# Shaping an antibody against a Chloroflexota nucleotidyltransferase domain

The target is a nucleotidyltransferase domain-containing protein from a Chloroflexota bacterium, and the sequence used here may be just one domain of it.

Target sequence: MNPRRTRQVRTRKNKRVAPREIRAVVKKITQHFDPERVILFGSYAYGKPNAFSDVDLLVVLKTHERPRAKQIEIVRALSPHPFGMDILVRTPEQLEQRIRLGDPFMQEIAQRGKVLYERPRR

The binder is an antibody Fv, with each chain numbered sequentially rather than by an antibody scheme.

Starting heavy and light chains: VH: EVQLQESGPSLVKPSQTLSLTCSVTGDSVDLGRWSWIRKFPGNKLEYMGYIHIDGNTYYHPSLKSRISITRDTSKNQYYLQLNSVTTEDTATYYCASDWQQVWGAGTTVTVSS VL: DIVLTQSPATLSVTPGDSVSLSCRASQSVVFYLHWYQQKSHESPRLLIKYVLLRMSGIPSRFSGSGSGTDFTLSINSVETEDFGMYFCQQTASSPSTFGGGTKLEIK

Predicted starting complex, target first:
Amino acid sequence: MNPRRTRQVRTRKNKRVAPREIRAVVKKITQHFDPERVILFGSYAYGKPNAFSDVDLLVVLKTHERPRAKQIEIVRALSPHPFGMDILVRTPEQLEQRIRLGDPFMQEIAQRGKVLYERPRR
Amino acid sequence: EVQLQESGPSLVKPSQTLSLTCSVTGDSVDLGRWSWIRKFPGNKLEYMGYIHIDGNTYYHPSLKSRISITRDTSKNQYYLQLNSVTTEDTATYYCASDWQQVWGAGTTVTVSS
Amino acid sequence: DIVLTQSPATLSVTPGDSVSLSCRASQSVVFYLHWYQQKSHESPRLLIKYVLLRMSGIPSRFSGSGSGTDFTLSINSVETEDFGMYFCQQTASSPSTFGGGTKLEIK
Repeated sequence: MNPRRTRQVRTRKNKRVAPREIRAVVKKITQHFDPERVILFGSYAYGKPNAFSDVDLLVVLKTHERPRAKQIEIVRALSPHPFGMDILVRTPEQLEQRIRLGDPFMQEIAQRGKVLYERPRR
Repeated sequence: EVQLQESGPSLVKPSQTLSLTCSVTGDSVDLGRWSWIRKFPGNKLEYMGYIHIDGNTYYHPSLKSRISITRDTSKNQYYLQLNSVTTEDTATYYCASDWQQVWGAGTTVTVSS
Repeated sequence: DIVLTQSPATLSVTPGDSVSLSCRASQSVVFYLHWYQQKSHESPRLLIKYVLLRMSGIPSRFSGSGSGTDFTLSINSVETEDFGMYFCQQTASSPSTFGGGTKLEIK
């Protein structure tokens, strides 16, 4: 009879992702993909995150690829992930279109999201 | 949720240095873009400059020789220093979260002999 | 820097009037144009973000329109609480810049 050995799992206290950790991920994104903007949304931007909350990032970039394909590419480039994250990709034109069409999800991100990066001009 | 509050002197003599503090709660100054903006008598706004996530600064060209913006992330504060003030620097000074577009209450500084 | 020109500089109206405030940019800001209200002894209050997104708590009589270089803030049926300064701001290019403002005052 093989007694099942339960590894002692340390219950971690509620532990938010620190601003410095978010900054490091944003830096990786900006260095490898040259986005126009990176916008933090969800609980880390305007809610109360807990230990299980993902860091939600909207990456605004111009691409000839489908945004979903670029999204997968970014997620893979950030591996191994230092914390739970959700990456959405939109082109600048898609973001404007969704806002003007009244998409409540995109409007909330635009209204309440925190811009963490904006590409310099000239 | 984000709150900003300016503090510092209300009266500064010509040729002195104006030093202001912005205390930030509900957000971290080591993320985003944090600015100083002033409003002159007559309601004209001037964007003075900012400090960004990586500590880089930008200053309005007219102020570049006299202005410094710094931060202390351990206190969650950032600062304005404006050297060699004149009566033309009399204004209400605001700190602001640039991309959240939230402003402090403002502090009025008079430059007078 | 992108220059924002607001017109008129002053707009004198009676409560109940509808008004339009203009903001013109020296080059395209796409849709990165925002509107603030500032009343006496208060900090500026963000009214509208990204041309058309009314912020929480802003009455429906405020609306925004435009794109590129020409933008408008409209106030349907001005109320006495609406008198004050109105500024546009662009965030398309660093540094962010403001218009010179429009003063909305009682006739």

The site centers on a strand near the target's C-terminus, K114 to E118, and includes R37 and L40 on neighboring strands. A helix carrying P19 and R23 lies to one side, and helices carrying I99, R100, A110 and Q111 lie to the other. Each variant is built on the best design so far, called the template, and compared with it. All structures and effects come from computational prediction, and none has been confirmed by experiment.

## Light L53R

Light L53R, in CDR-L2, ranks lower than the starting design. The leucine rests against the target's I99, Q107 and Q111, whereas the arginine variant cannot be placed on the target with confidence. A plausible reading is that this partly nonpolar patch, close to the target's R100, has little use for a long, positively charged side chain. The leucine stays.

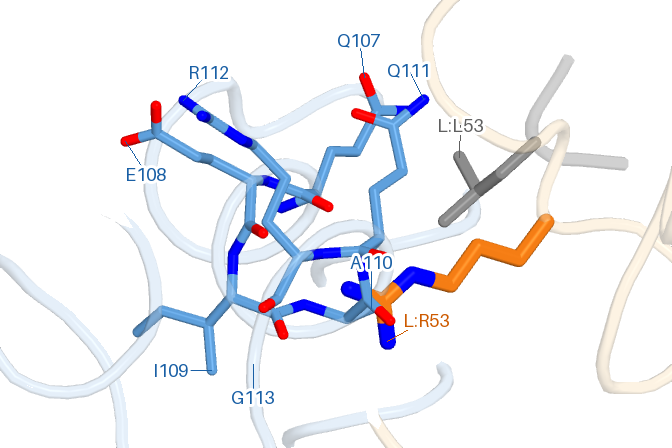
Light L53R laid onto the earlier pose beside target Q107 to G113, with the old side chain gray, the new one orange and the target blue. Only one of the repeated predictions is pictured each time, with dashes for its possible hydrogen bonds; the description keeps to bonds found in a majority of the models.

## Heavy W99Y

With heavy W99Y, in CDR-H3, computed binding goes up. Tryptophan lies against the target's V115 and L116, while tyrosine keeps only V115. Elsewhere, heavy D30 gains a salt bridge with target R23 and heavy H52 settles against Y117, although light K49 and T91 lose hydrogen bonds to Q111 and R37, respectively.

The smaller ring may let the heavy chain seat itself better. This variant becomes the template.

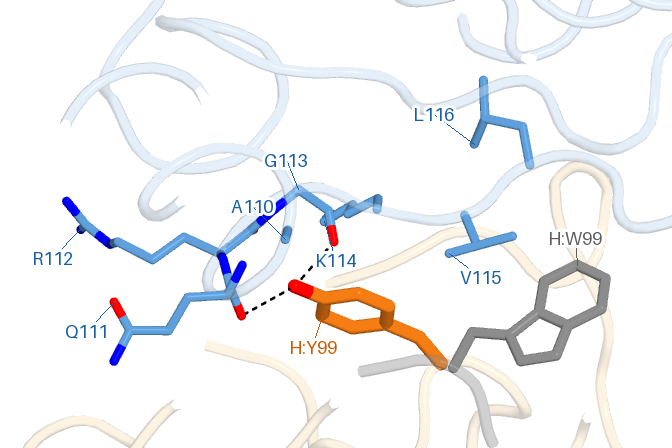
Heavy W99Y next to target residues A110 through L116.

## Heavy H52N

The predicted effect of heavy H52N, in CDR-H2, is positive. Histidine leans on the target's Y117, but asparagine only grazes L116, Y117 and E118. Light K49 recovers its hydrogen bond to the Q111 backbone, and heavy L31 loses touch with R23.

These contacts do not readily explain the gain, though a smaller side chain might ease crowding along the strand. N52 is carried forward.

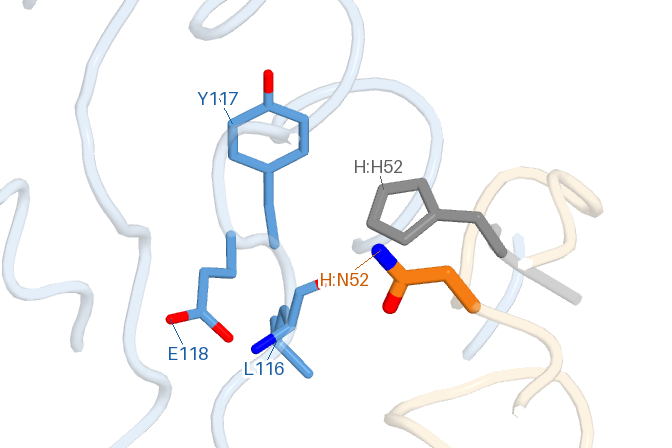
Heavy H52N beside target L116, Y117 and E118.

## Heavy D27N + light Y32D + light R54F

Computed binding goes down with heavy D27N + light Y32D + light R54F. At heavy 27, a salt bridge with the target's K114 becomes a neutral hydrogen bond. Light Y32 lies along R37 and hydrogen bonds to E36 and R37; the aspartate forms a salt bridge with R37 but also sits near the like charge of E118. Light 54 keeps its hydrogen bond to Q111, which uses the binder's backbone and so can survive a change of side chain.

Heavy R33 also loses its salt bridge with E118. Poorer charge matching could outweigh the extra packing from heavy L31 and Y99, but no single substitution can be blamed. The template is unchanged.

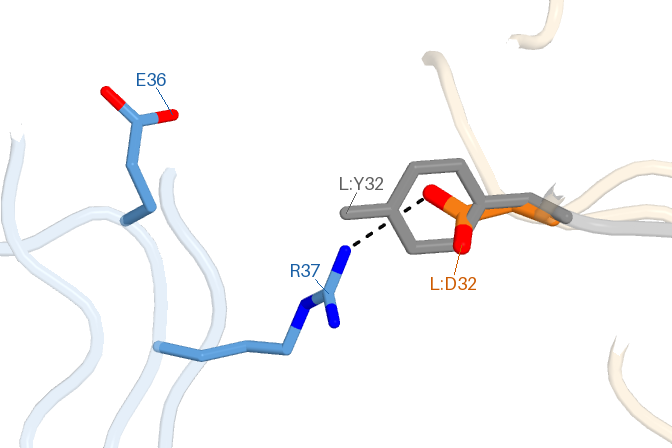
Light Y32D with target E36 and R37.

## Heavy Y99W

Heavy Y99W restores the original tryptophan, now alongside N52, and ranks lower. In the current template, the tyrosine touches the target's V115 and hydrogen bonds to E118. Tryptophan contacts both residues without that bond, and light K49 loses its link to the Q111 backbone.

Tyrosine has now come out ahead in both backgrounds, suggesting that a modest ring with a polar tip suits this mix of nonpolar and charged neighbors. Y99 remains.

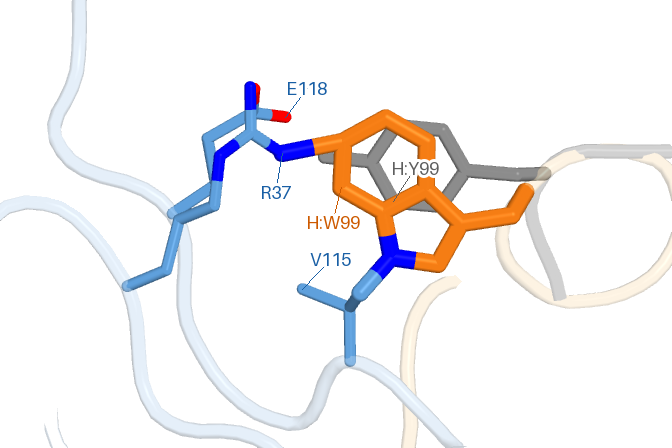
Heavy Y99W among target R37, V115 and E118.

## Light V30S + L52F + L53M

For light V30S + L52F + L53M, the predicted effect is negative. Position 30 is peripheral as either valine or serine. Phenylalanine at 52 adds the target's I99 to the leucine's contact with R100, and methionine at 53 gives up I99, keeps Q107 and reaches A110 and Q111.

Meanwhile, the backbones of light R54 and G66 lose their hydrogen bonds to Q111 and R100. The new side chains may nudge the light chain off these anchors, although their individual roles cannot be separated. None is kept.

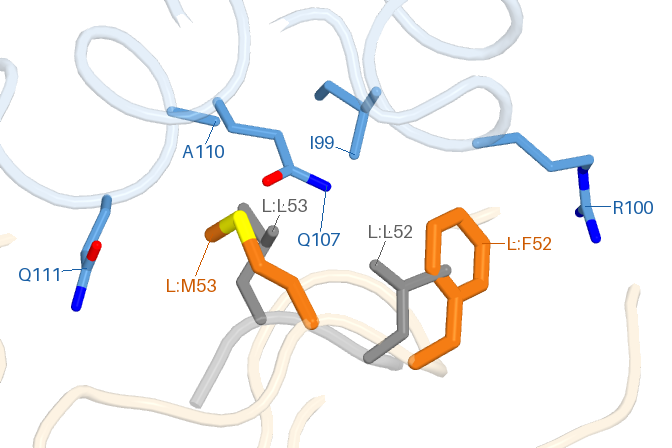
Light L52F and L53M against target I99, R100, Q107, A110 and Q111.

## Heavy L31D

Computed binding drops sharply with heavy L31D, in CDR-H1. The leucine nestles among the target's P19, I22 and L116, a hydrophobic cluster where helix meets strand. With aspartate, the prediction finds no reliable binding arrangement.

Burying a carboxylate there would strip away its water while sacrificing the leucine's packing, which probably explains the loss. The template keeps L31.

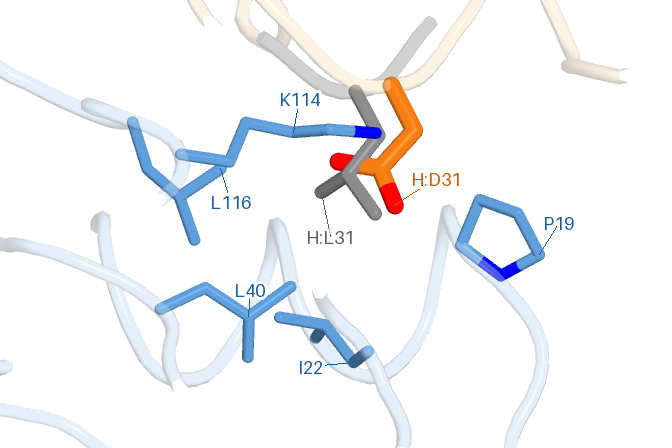
Heavy L31D laid onto the earlier pose, among target P19, I22, L40, K114 and L116.

## Light Y50R

Light Y50R, in CDR-L2, ranks far lower. The tyrosine ring covers the target's A110, and with arginine the complex has no dependable predicted orientation. As at light 53, a flexible cation seems a poor partner for this face of the target, where an alanine offers nothing to offset the charge. The substitution is dropped.

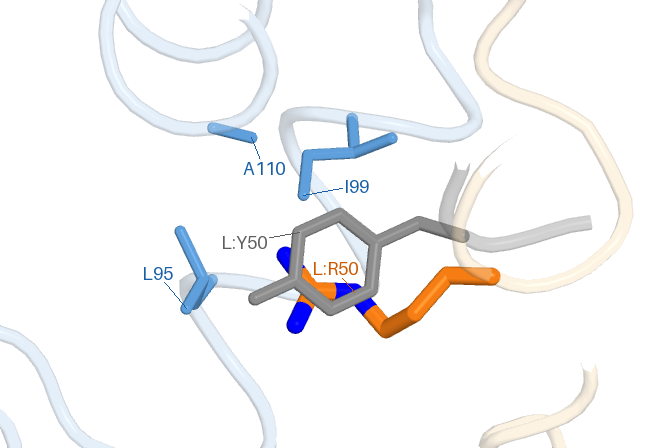
Light Y50R laid onto the earlier pose, near target L95, I99 and A110.

## Heavy R33L

Heavy R33L, in CDR-H1, has a large positive predicted effect. Arginine forms a salt bridge with the target's E118. Leucine instead lies against E118, and its backbone hydrogen bonds to the backbone of V115. Around it, the heavy L31 backbone bonds to K114, heavy Y50 bonds to the E118 backbone, and heavy N52 closes onto Y117. Light K49 loses its bond to Q111.

The likely lesson is that the long arginine holds the heavy chain away from the strand. An exposed salt bridge can be worth less than a close fit with several backbone hydrogen bonds. This variant is the new template.

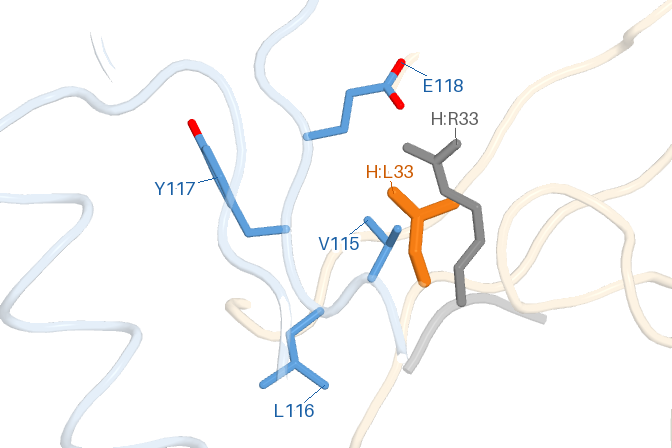
Heavy R33L along target V115, L116, Y117 and E118.

## Heavy S28D + heavy Y50Q + light S93N

Heavy S28D + heavy Y50Q + light S93N leaves computed binding about level. Heavy 28 goes from brushing the target's P19 and K114 to firmer contact with P19. Glutamine at heavy 50 preserves the tyrosine's hydrogen bond to the E118 backbone. Light 93, previously only skimming R121 and R122, now bonds to the R122 backbone.

These additions at the rim may be too exposed to matter, or their effects may cancel. The template stands.

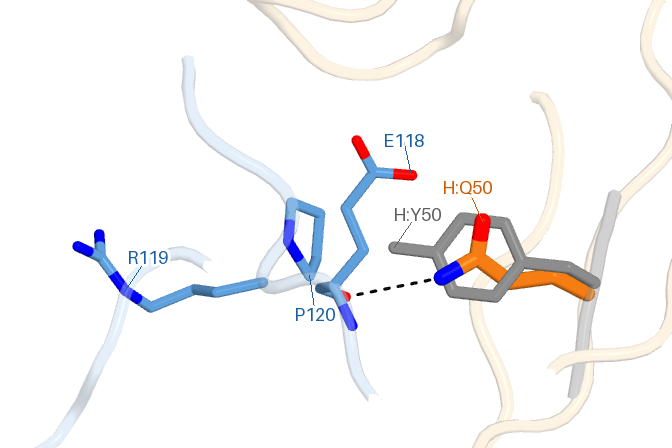
Heavy Y50Q beside target E118, R119 and P120.

## Heavy L31V + heavy L33K + light T91Y

The predicted effect of heavy L31V + heavy L33K + light T91Y is strongly negative, and the antibody lands in a different pose. Heavy 31 leaves the target's P19, I22, K114 and L116 for R68, Q71, I72 and V75. Heavy 33 abandons V115 and E118, its lysine forming salt bridges with the target's D54 and D86. Light 91 goes from faint contact with R121 to no consistent partner.

Shortening one leucine and putting a charge in place of the other plausibly undoes the grip on the strand, though the light substitution could contribute too. All are discarded.

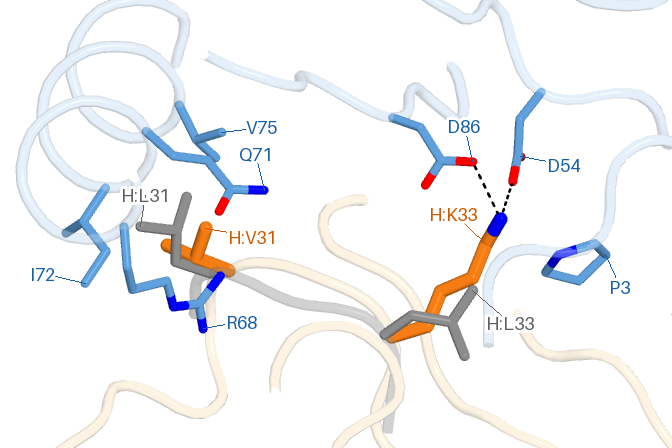
Heavy L31V and L33K, with the old binder laid onto the new pose, near target D54, R68, Q71, I72, V75 and D86.

## Light S56L

Light S56L, in CDR-L2, ranks about the same as the template. Serine just reaches the target's Q111, and leucine only brushes Q111 and R112. A hydrophobic side chain presumably has little to bury at this polar edge, and the serine is retained.

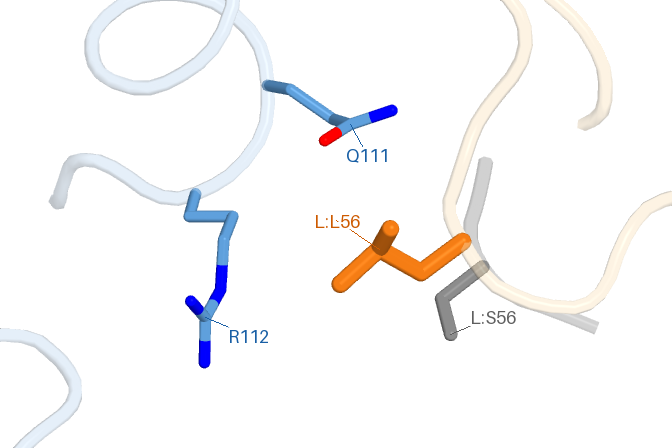
Light S56L near target Q111 and R112.

## Heavy S28D + heavy N56S + light Y50F

Computed binding rises with heavy S28D + heavy N56S + light Y50F. Heavy D28 again rests on the target's P19. Heavy 56, which has no regular partner as asparagine, comes lightly against Y117 and P120 as serine. Light F50 covers A110 as tyrosine does, so that contact needs no hydroxyl.

Nearby, heavy L31 reaches L40, heavy Y50 bonds to the R119 backbone and light L53 meets Q111, while light S94 loses P120. The gain may reflect a snugger fit overall and cannot be assigned to one substitution, especially since S28D also appeared in a neutral combination. All three enter the template.

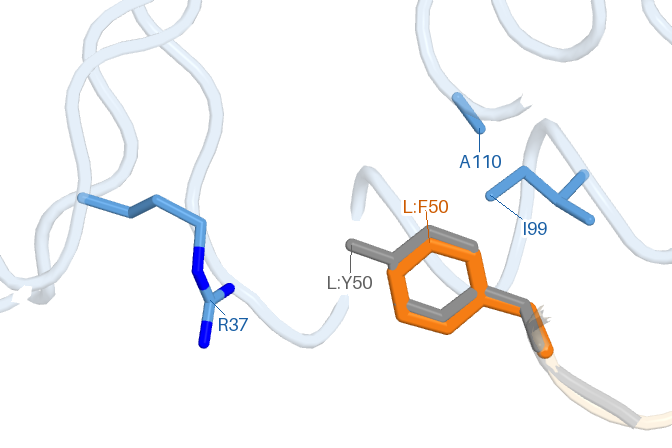
Light Y50F with target R37, I99 and A110.

## Heavy D98N

Heavy D98N, in CDR-H3, makes no clear difference to computed binding. Aspartate lies against the target's K114 and hydrogen bonds to the V115 backbone, while asparagine bonds to the backbones of G113 and V115. Hydrogen bonding to the strand appears to matter more here than charge. The template keeps D98.

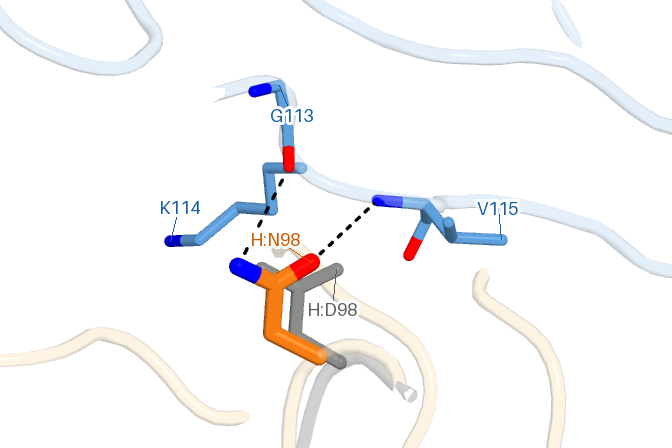
Heavy D98N beside target G113, K114 and V115.

## The resulting design

The best design carries heavy S28D + R33L + H52N + N56S + W99Y and light Y50F. It ranks far higher than the starting antibody, and its interface is predicted with confidence.

Final heavy and light chains: VH: EVQLQESGPSLVKPSQTLSLTCSVTGDDVDLGLWSWIRKFPGNKLEYMGYINIDGSTYYHPSLKSRISITRDTSKNQYYLQLNSVTTEDTATYYCASDYQQVWGAGTTVTVSS VL: DIVLTQSPATLSVTPGDSVSLSCRASQSVVFYLHWYQQKSHESPRLLIKFVLLRMSGIPSRFSGSGSGTDFTLSINSVETEDFGMYFCQQTASSPSTFGGGTKLEIK

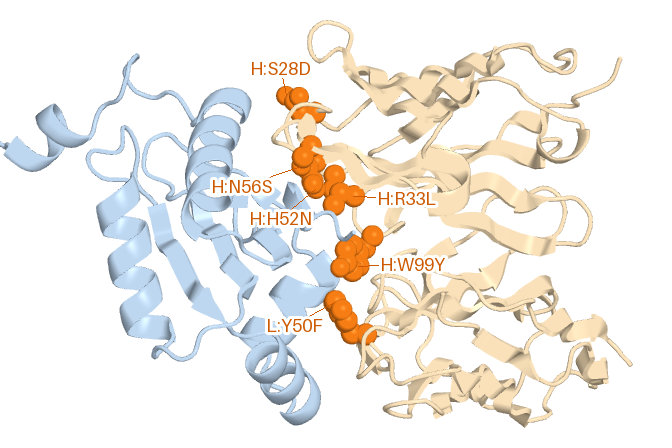
The whole final complex, with the target pale blue, the binder pale orange and the side chains that differ from the start as orange spheres.

## What this target wants

The predictions favor a heavy chain that lies close along the target's K114 to E118 strand and hydrogen bonds to its backbone. At the core, they favor leucine at heavy 31 for the I22, L40 and L116 cluster, and leucine at heavy 33 against V115 and E118, with heavy I53 adding packing and a backbone bond to L116. Asparagine is preferred to histidine at heavy 52, and tyrosine to tryptophan at heavy 99. Around this core, acidic heavy D27 and D30 pair with the target's K114 and R23, while heavy 98 accepts aspartate or asparagine.

On the light chain, the predictions favor an aromatic ring at 50 over the target's A110, with nonpolar F31, L52 and L53 covering the helical face around I99. The best design also retains the backbone hydrogen bonds from light R54 and G66.

They argue against aspartate at heavy 31, long cations at heavy 33, and arginine at light 50 or 53. Extra contact at the rim, as at light 56, brings little predicted benefit. Although this site is rich in charged residues, the largest computed gain from one substitution comes from trading a salt bridge for a closer fit to the strand.